User: The target is a phage tail assembly chaperone protein, TAC, from Bacillota: MRYTEFKVGDNEYKLRLAANEMVNIEKKIGANILDIFMKEGQIPTMEELLMVLHGSLQKFQHNITLADTYDIYDEYVDDGGTFEDLIEVIIDVFEVSGFFKKEDLEEGKKKLEESQKKKSK

The starting design is a 70-residue minibinder: SSMIILRMLLTAEYLKVQRELDNQGDKARIVKMRNKVIYMPEKGDDKKGLKAFEDIVVYMMEALARQAAQ

Modelled complex:
């Protein structure tokens, strides 16, 4: 079973966007789910990111509501997590959920690291 | 596609740099960084998109270096 681990407090959540949750999210936003990242000036809103996190919790957890998801995010922040850290988690969720290949994600990460390395010199 | 992946990764990295600049009190640089969002090129122009990605990364790293030098 493909999933992303997400540790918050004493809990270990397994994250995966199943097809039904992808459809539910796209109906709510009226757009392709990846559009939350795609347009100039487009950074995901808190609502969009937490909606995706909520959908990602449904496959392997039982009865997690959107309100529960907000509480989980608040606990994540109390542990020192940030909004941009959660974006990185959601990128990994997209990979395990079939949006793109693991090899392509690793290549993208490598390119980012190489760009940062050039500057350090 | 690989450009979609790079855009998502750069969004997270851009926000991390913005947070560091905010913590250092450089509001002018943060506003400029926030207004320079990744341009995704038209379908099939991976070279232009890769160049834009690299330019944004260089810009962010130079901003951090200028902060550290002061």
């Amino acid at each position: 079973m493909r999933y992303t681990e997400f540790k918050v407090g004493d809990n270990e959540y397994k994250l995966r966007l199943a097809a039904n949750e992808m459809v539910n999210i796209e109906k709510k936003i009226g757009a392709n789910i990846l559009d939350i990242f795609m347009k100039e000036g487009q950074i995901p809103t808190m609502e969009e990111l937490l909606m995706v996190l909520h959908g990602s919790l449904q496959k392997f957890q039982h009865n997690i509501t959107l309100a529960d998801t907000y509480d989980i995010y608040d606990e994540y922040v109390d542990d020192g997590g940030t909004f941009e850290d959660l974006i990185e988690v959601i990128i990994d969720v997209f990979e395990v959920s079939g949006f793109f290949k693991k090899e392509d994600l690793e290549e993208g990460k490598k390119k980012l690291e190489e760009s940062q390395k050039k500057k350090s010199k | 596609s690989s450009m979609i992946i790079l855009r998502m990764l750069l969004t997270a990295e851009y926000l991390k740099v913005q947070r560091e600049l905010d913590n250092q009190g450089d509001k002018a640089r943060i506003v400029k960084m926030r207004n320079k969002v990744i341009y995704m090129p038209e379908k099939g122009d991976d070279k232009k998109g890769l160049k834009a990605f690299e330019d944004i990364v260089v810009y962010m790293m130079e901003a951090l270096a200028r902060q550290a030098a002061q």

How does it sit on the target?

Expert: All structures and binding outcomes here are computed, not measured. Helix 1 of the binder supplies most of the interface. Its I4, I5, M8 and L9 cover a hydrophobic surface that includes target L34, F37, M38, I91, F94, F100 and L105, while its K16 and R19 form salt bridges with target E88 and E84. Helix 3 lies against target L112, S115 and K119, and helix 2 meets target G41.

User: Should I prioritize E42N when choosing which binders to make?

Expert: Yes, predicted binding rises. On helix 2, E42 has no stable target contact, and N42 only grazes target Q42. Elsewhere, binder R7 gains a hydrogen bond to target Q42, and binder L10 meets target L112. Removing a negative charge near the loop bearing target E40 may help. E42N enters the working design.

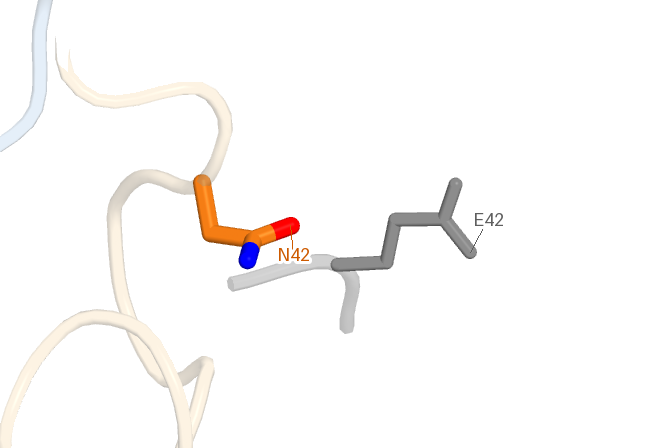
E42N is shown with the old side chain gray and the new one orange; target residues, otherwise blue, are too distant to appear. In every panel, a dashed line is a polar contact in that particular model; the text counts only contacts that most of the models share.

User: Is the Y39R version a better binder than the working design?

Expert: Yes, it is predicted to be far better. Binder Y39 has no lasting partner, whereas R39 lies against target E40 in a salt bridge. Binder R34 and N35 also gain hydrogen bonds to the backbone of target Q42 and G41, although binder R7 loses its bond to Q42. A polar partner for E40 seems to anchor helix 2 on this loop. Y39R is kept.

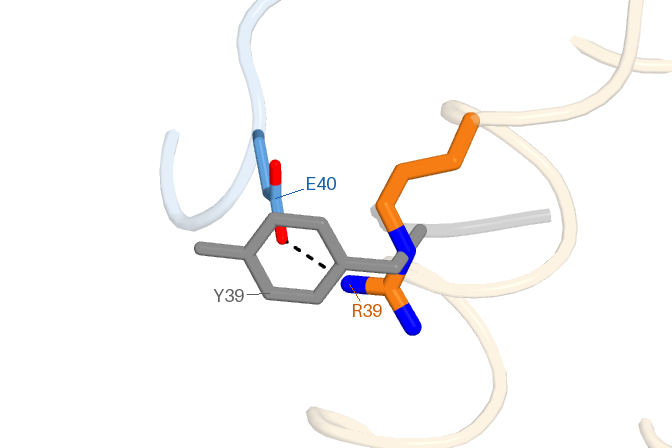
Y39R is shown with target E40, the old binder overlaid on the new pose.

User: What impact do I5M and L15W have on binding strength?

Expert: Predicted strength falls sharply. On helix 1, M5 keeps the isoleucine's contacts with target F100, D104 and L105 and adds G108. Binder W15 meets target I43, F83 and E84, as the leucine does. A longer or bulkier side chain may fit less well, but the contacts single out neither change. Both are dropped.

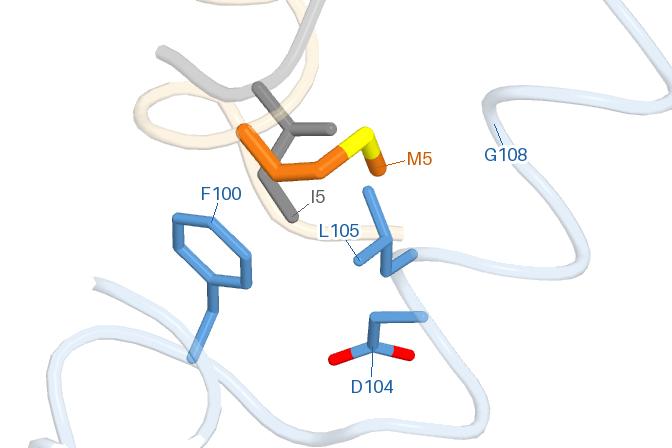
I5M is shown with target F100, D104, L105 and G108.

User: Does I38Q deserve priority?

Expert: No, predicted binding falls. On helix 2, I38 rests against target M38 and E40, while Q38 only brushes target E40 and G41. Binder R34 also loses its backbone hydrogen bond. A polar amide probably suits this spot beside a target methionine less well than a hydrocarbon does. The binder keeps I38.

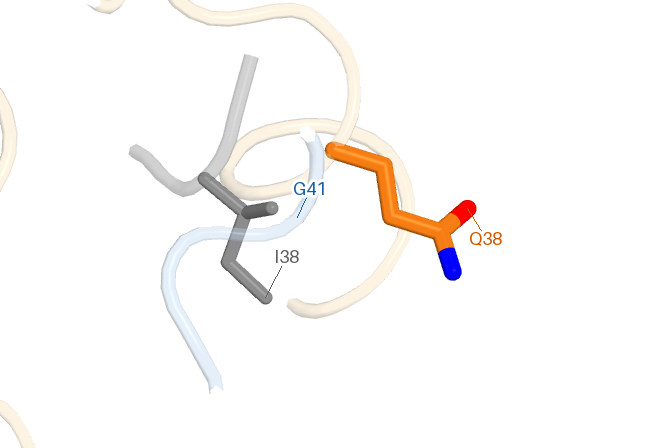
I38Q is shown in an overlay with target G41.

User: Does S1Y make a better binder?

Expert: No, the two are predicted to be on par. Neither serine nor tyrosine holds a target contact from the binder's N-terminal loop, so the ring apparently adds little. S1 stays.

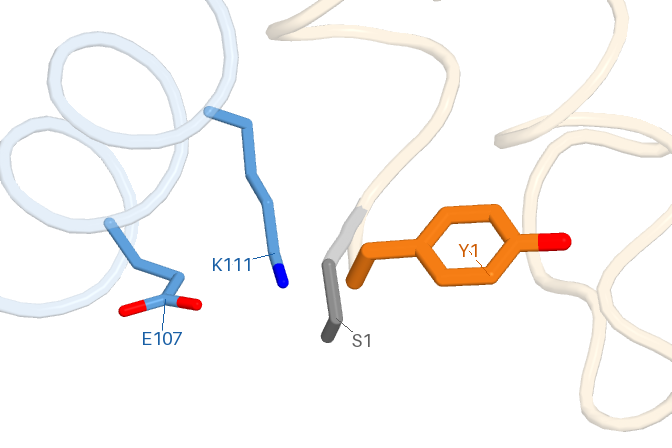
S1Y is shown with target E107 and K111.

User: Identify the impact of L50M with E54R.

Expert: Modelled binding strength drops greatly. On helix 3, M50 loses the leucine's faint contact with target K111. Binder E54 forms a salt bridge with target K118, whereas R54 lies against target S115. Binder R34 also loses its hydrogen bond. A positive charge may be unwelcome along this lysine-rich target stretch, though the two effects cannot be separated. Neither change is kept.

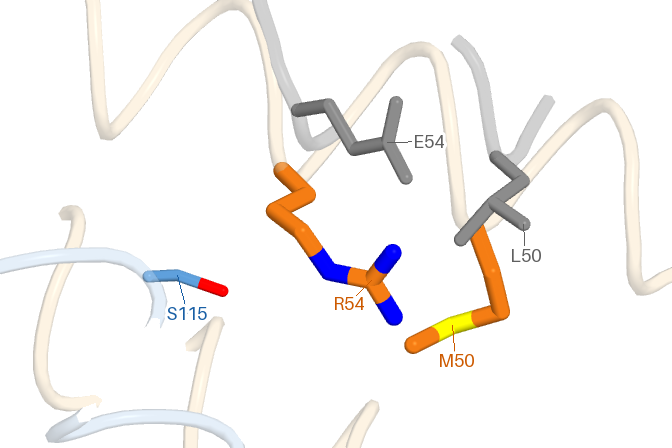
E54R and L50M are shown in an overlay with target S115.

User: Should I prioritize I38V with A65E?

Expert: There is no particular reason to; predicted binding is about unchanged. The smaller binder V38 gives up contact with target M38 and E40, while binder E65 skims target K119, which the alanine does not. Unless the changes offset each other, nonpolar character may matter more at position 38 than those contacts do. The working design stands.

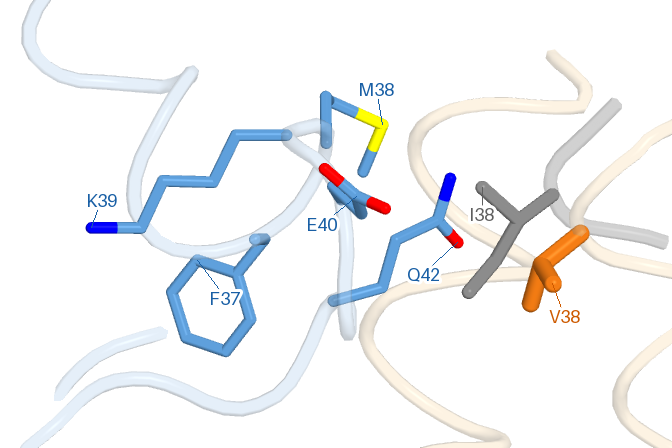
I38V is shown with target F37, M38, K39, E40 and Q42.

User: Is the R39K version better than the working design?

Expert: No, they are level in the predictions. The lysine reproduces the arginine's contact and salt bridge with target E40, so either positive group appears to serve. The binder retains R39.

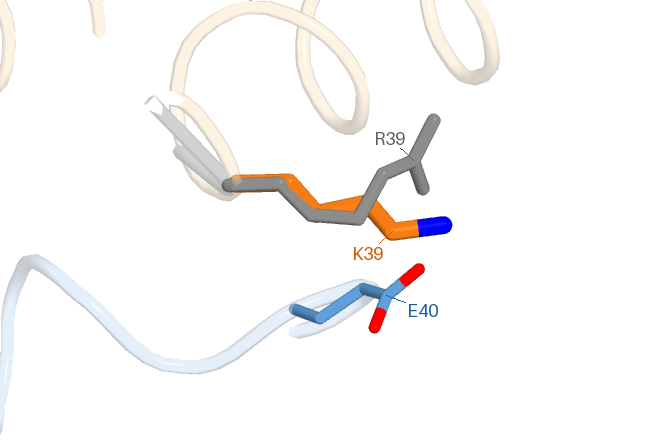
R39K is shown with target E40.

User: How does R34E affect binding strength?

Expert: It causes a large predicted decrease. Binder R34 donates a hydrogen bond to the backbone of target Q42; glutamate cannot, and finds no stable contact. Binder N35 also lets go of target E40 and G41, and binder I38 of target M38. This suggests that the arginine helps hold helix 2 against the loop. R34 stays.

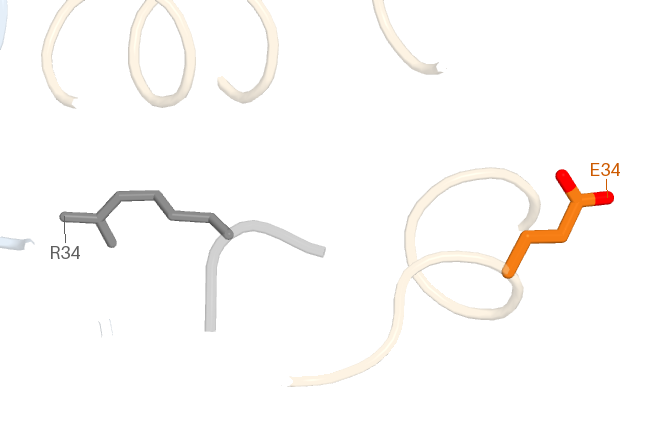
R34E is shown in an overlay, with no target residue near enough to draw.

User: Is V57I worth prioritizing?

Expert: Not particularly; expected binding is much the same. On helix 3, both side chains sit against target L112, S115 and Q116, so the extra carbon finds no new partner. V57 remains.

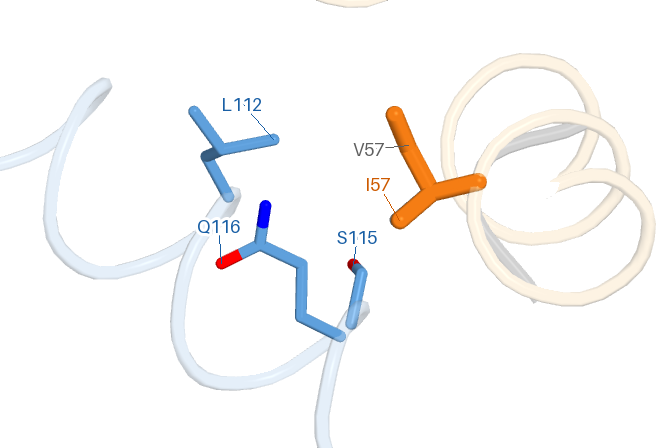
V57I is shown with target L112, S115 and Q116.

User: Do R7V and P41A together give a better binder?

Expert: Yes, this design is predicted to bind better. Binder V7 keeps the arginine's contact with target M38, and binder A41 lightly touches that methionine, where the proline has no stable contact. Binder N42 gains a hydrogen bond to the backbone of target M38, and binder I4 meets target L34. Valine may suit this nonpolar patch, and removing proline may regularize helix 2, but neither can take the credit alone. Both join the working design.

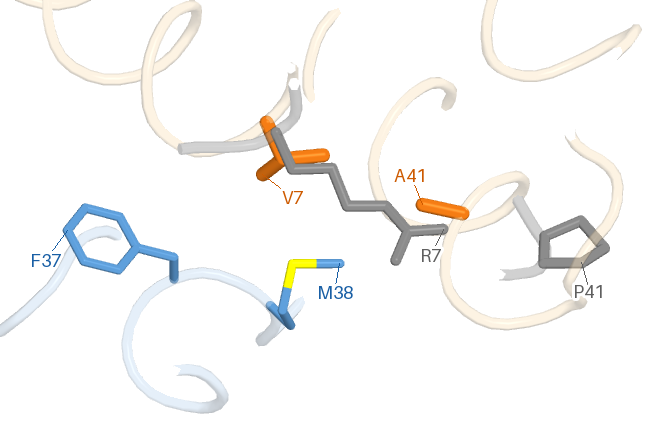
R7V and P41A are shown with target F37 and M38.

User: What does V57M do to binding strength?

Expert: Computed strength is essentially unaffected. Methionine meets the same target L112, S115 and Q116 as valine, suggesting that this site accepts several hydrophobic shapes. The change is not adopted.

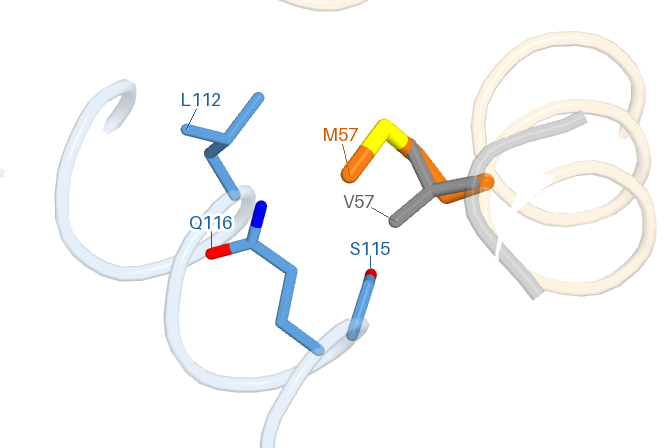
V57M is shown with target L112, S115 and Q116.

User: Should A12H with E54V move up my list?

Expert: There is no clear reason, as predicted binding hardly moves. Binder A12 touches target I87 and E88, while H12 touches target E84 and E88. Binder V54 trades the salt bridge with target K118 for glancing contact with S115 and K118. That bridge therefore seems dispensable, unless the histidine compensates. Neither change carries forward.

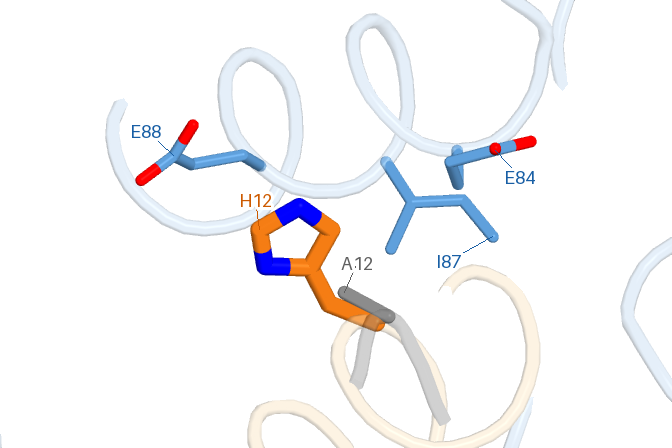
A12H is shown with target E84, I87 and E88.

User: Is the I5W version a better binder?

Expert: No, it is predicted to be poorer. Binder I5 nestles against target F100, D104 and L105; tryptophan keeps F100 and reaches G108 but loses the others. Its broad ring probably fits this site less closely than a compact side chain. I5 stays.

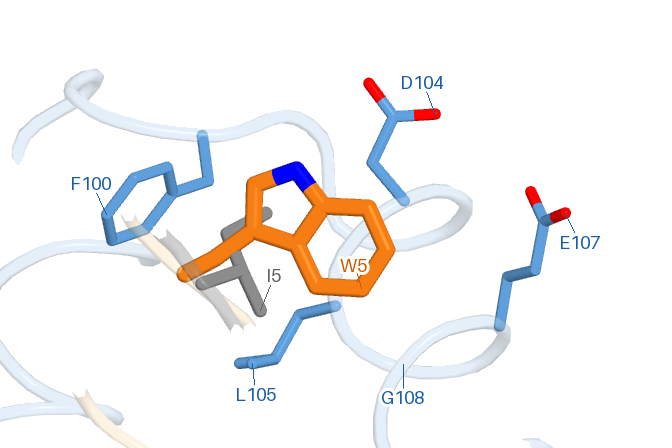
I5W is shown with target F100, D104, L105, E107 and G108.

User: Identify the impact of I38L.

Expert: Predicted binding strength holds about steady. Binder I38 now contacts target M38, K39 and E40, and leucine retains only E40. This again suggests that an aliphatic side chain matters more here than its exact contacts. The working design keeps I38.

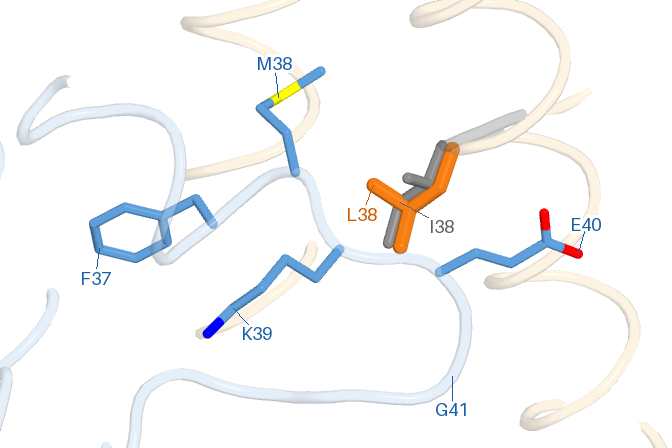
I38L is shown with target F37, M38, K39, E40 and G41.

User: Should I give L50W priority?

Expert: Not especially; modelled binding is about the same. Leucine and tryptophan both lean on target K111 from helix 3, and the larger ring reaches nothing more. L50 remains.

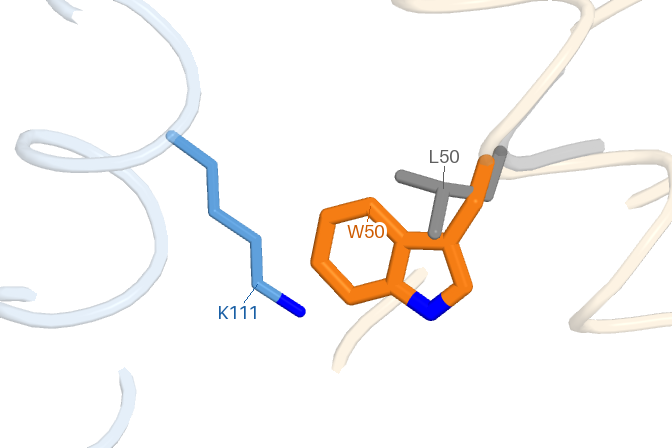
L50W is shown with target K111.

User: Is a design with M8I and R39N better than the working design?

Expert: No, they are expected to bind comparably. Binder I8 preserves the methionine's hydrophobic contacts with target F37, I91, F94 and F100. Binder N39 stays against target E40, with a hydrogen bond replacing the salt bridge. A neutral donor may thus suffice, although the paired change leaves that uncertain. Neither is kept.

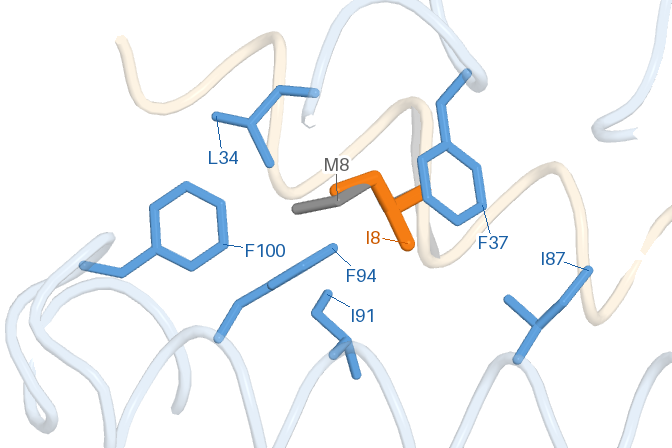
M8I is shown with target L34, F37, I87, I91, F94 and F100.

User: What is the impact of N42H?

Expert: Binding strength is predicted to stay level. Histidine preserves the asparagine's hydrogen bond to the backbone of target M38 and also rests against that residue, without evident benefit. The binder keeps N42.

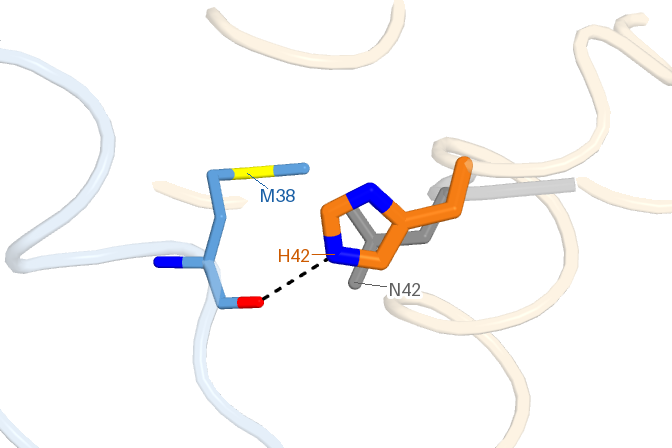
N42H is shown with target M38.

User: Which design is best overall?

Expert: The one carrying E42N, Y39R, R7V and P41A, which is predicted to bind far better than the start and has a confidently modelled interface: SSMIILVMLLTAEYLKVQRELDNQGDKARIVKMRNKVIRMANKGDDKKGLKAFEDIVVYMMEALARQAAQ

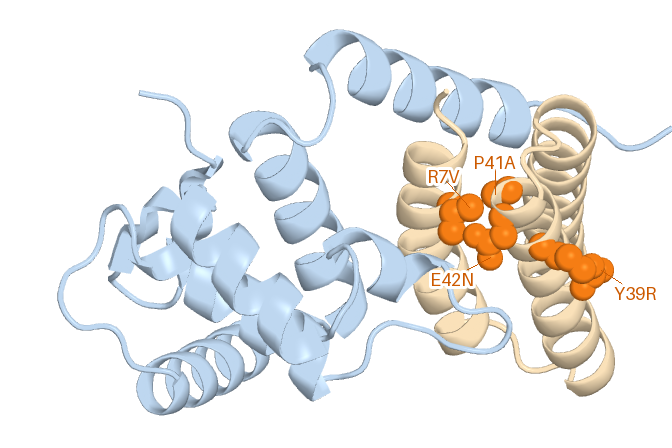
The final complex is shown with the target pale blue, the binder pale orange and the side chains that differ from the start as orange spheres.

User: What does this target want from a binder?

Expert: The predictions favor a hydrophobic face on helix 1, with binder I4, I5, V7, M8, L9 and L15 covering the surface around target F37, M38, F83, I91 and F100. Beside it, binder K16 and R19 pair with target E88 and E84, though no design varies them.

On helix 2, they favor a grip on the target loop around E40: arginine at binder position 34, an aliphatic residue at 38, arginine, lysine or possibly asparagine at 39, and a neutral hydrogen-bonding residue at 42. Alanine at 41 is favored together with valine at 7. Helix 3 is more tolerant, accepting leucine or tryptophan at 50 and valine, isoleucine or methionine at 57.

In the binder, the predictions argue against glutamate at 34 or 42, glutamine at 38, tyrosine at 39 and tryptophan at 5, and against pairing I5M with L15W or L50M with E54R.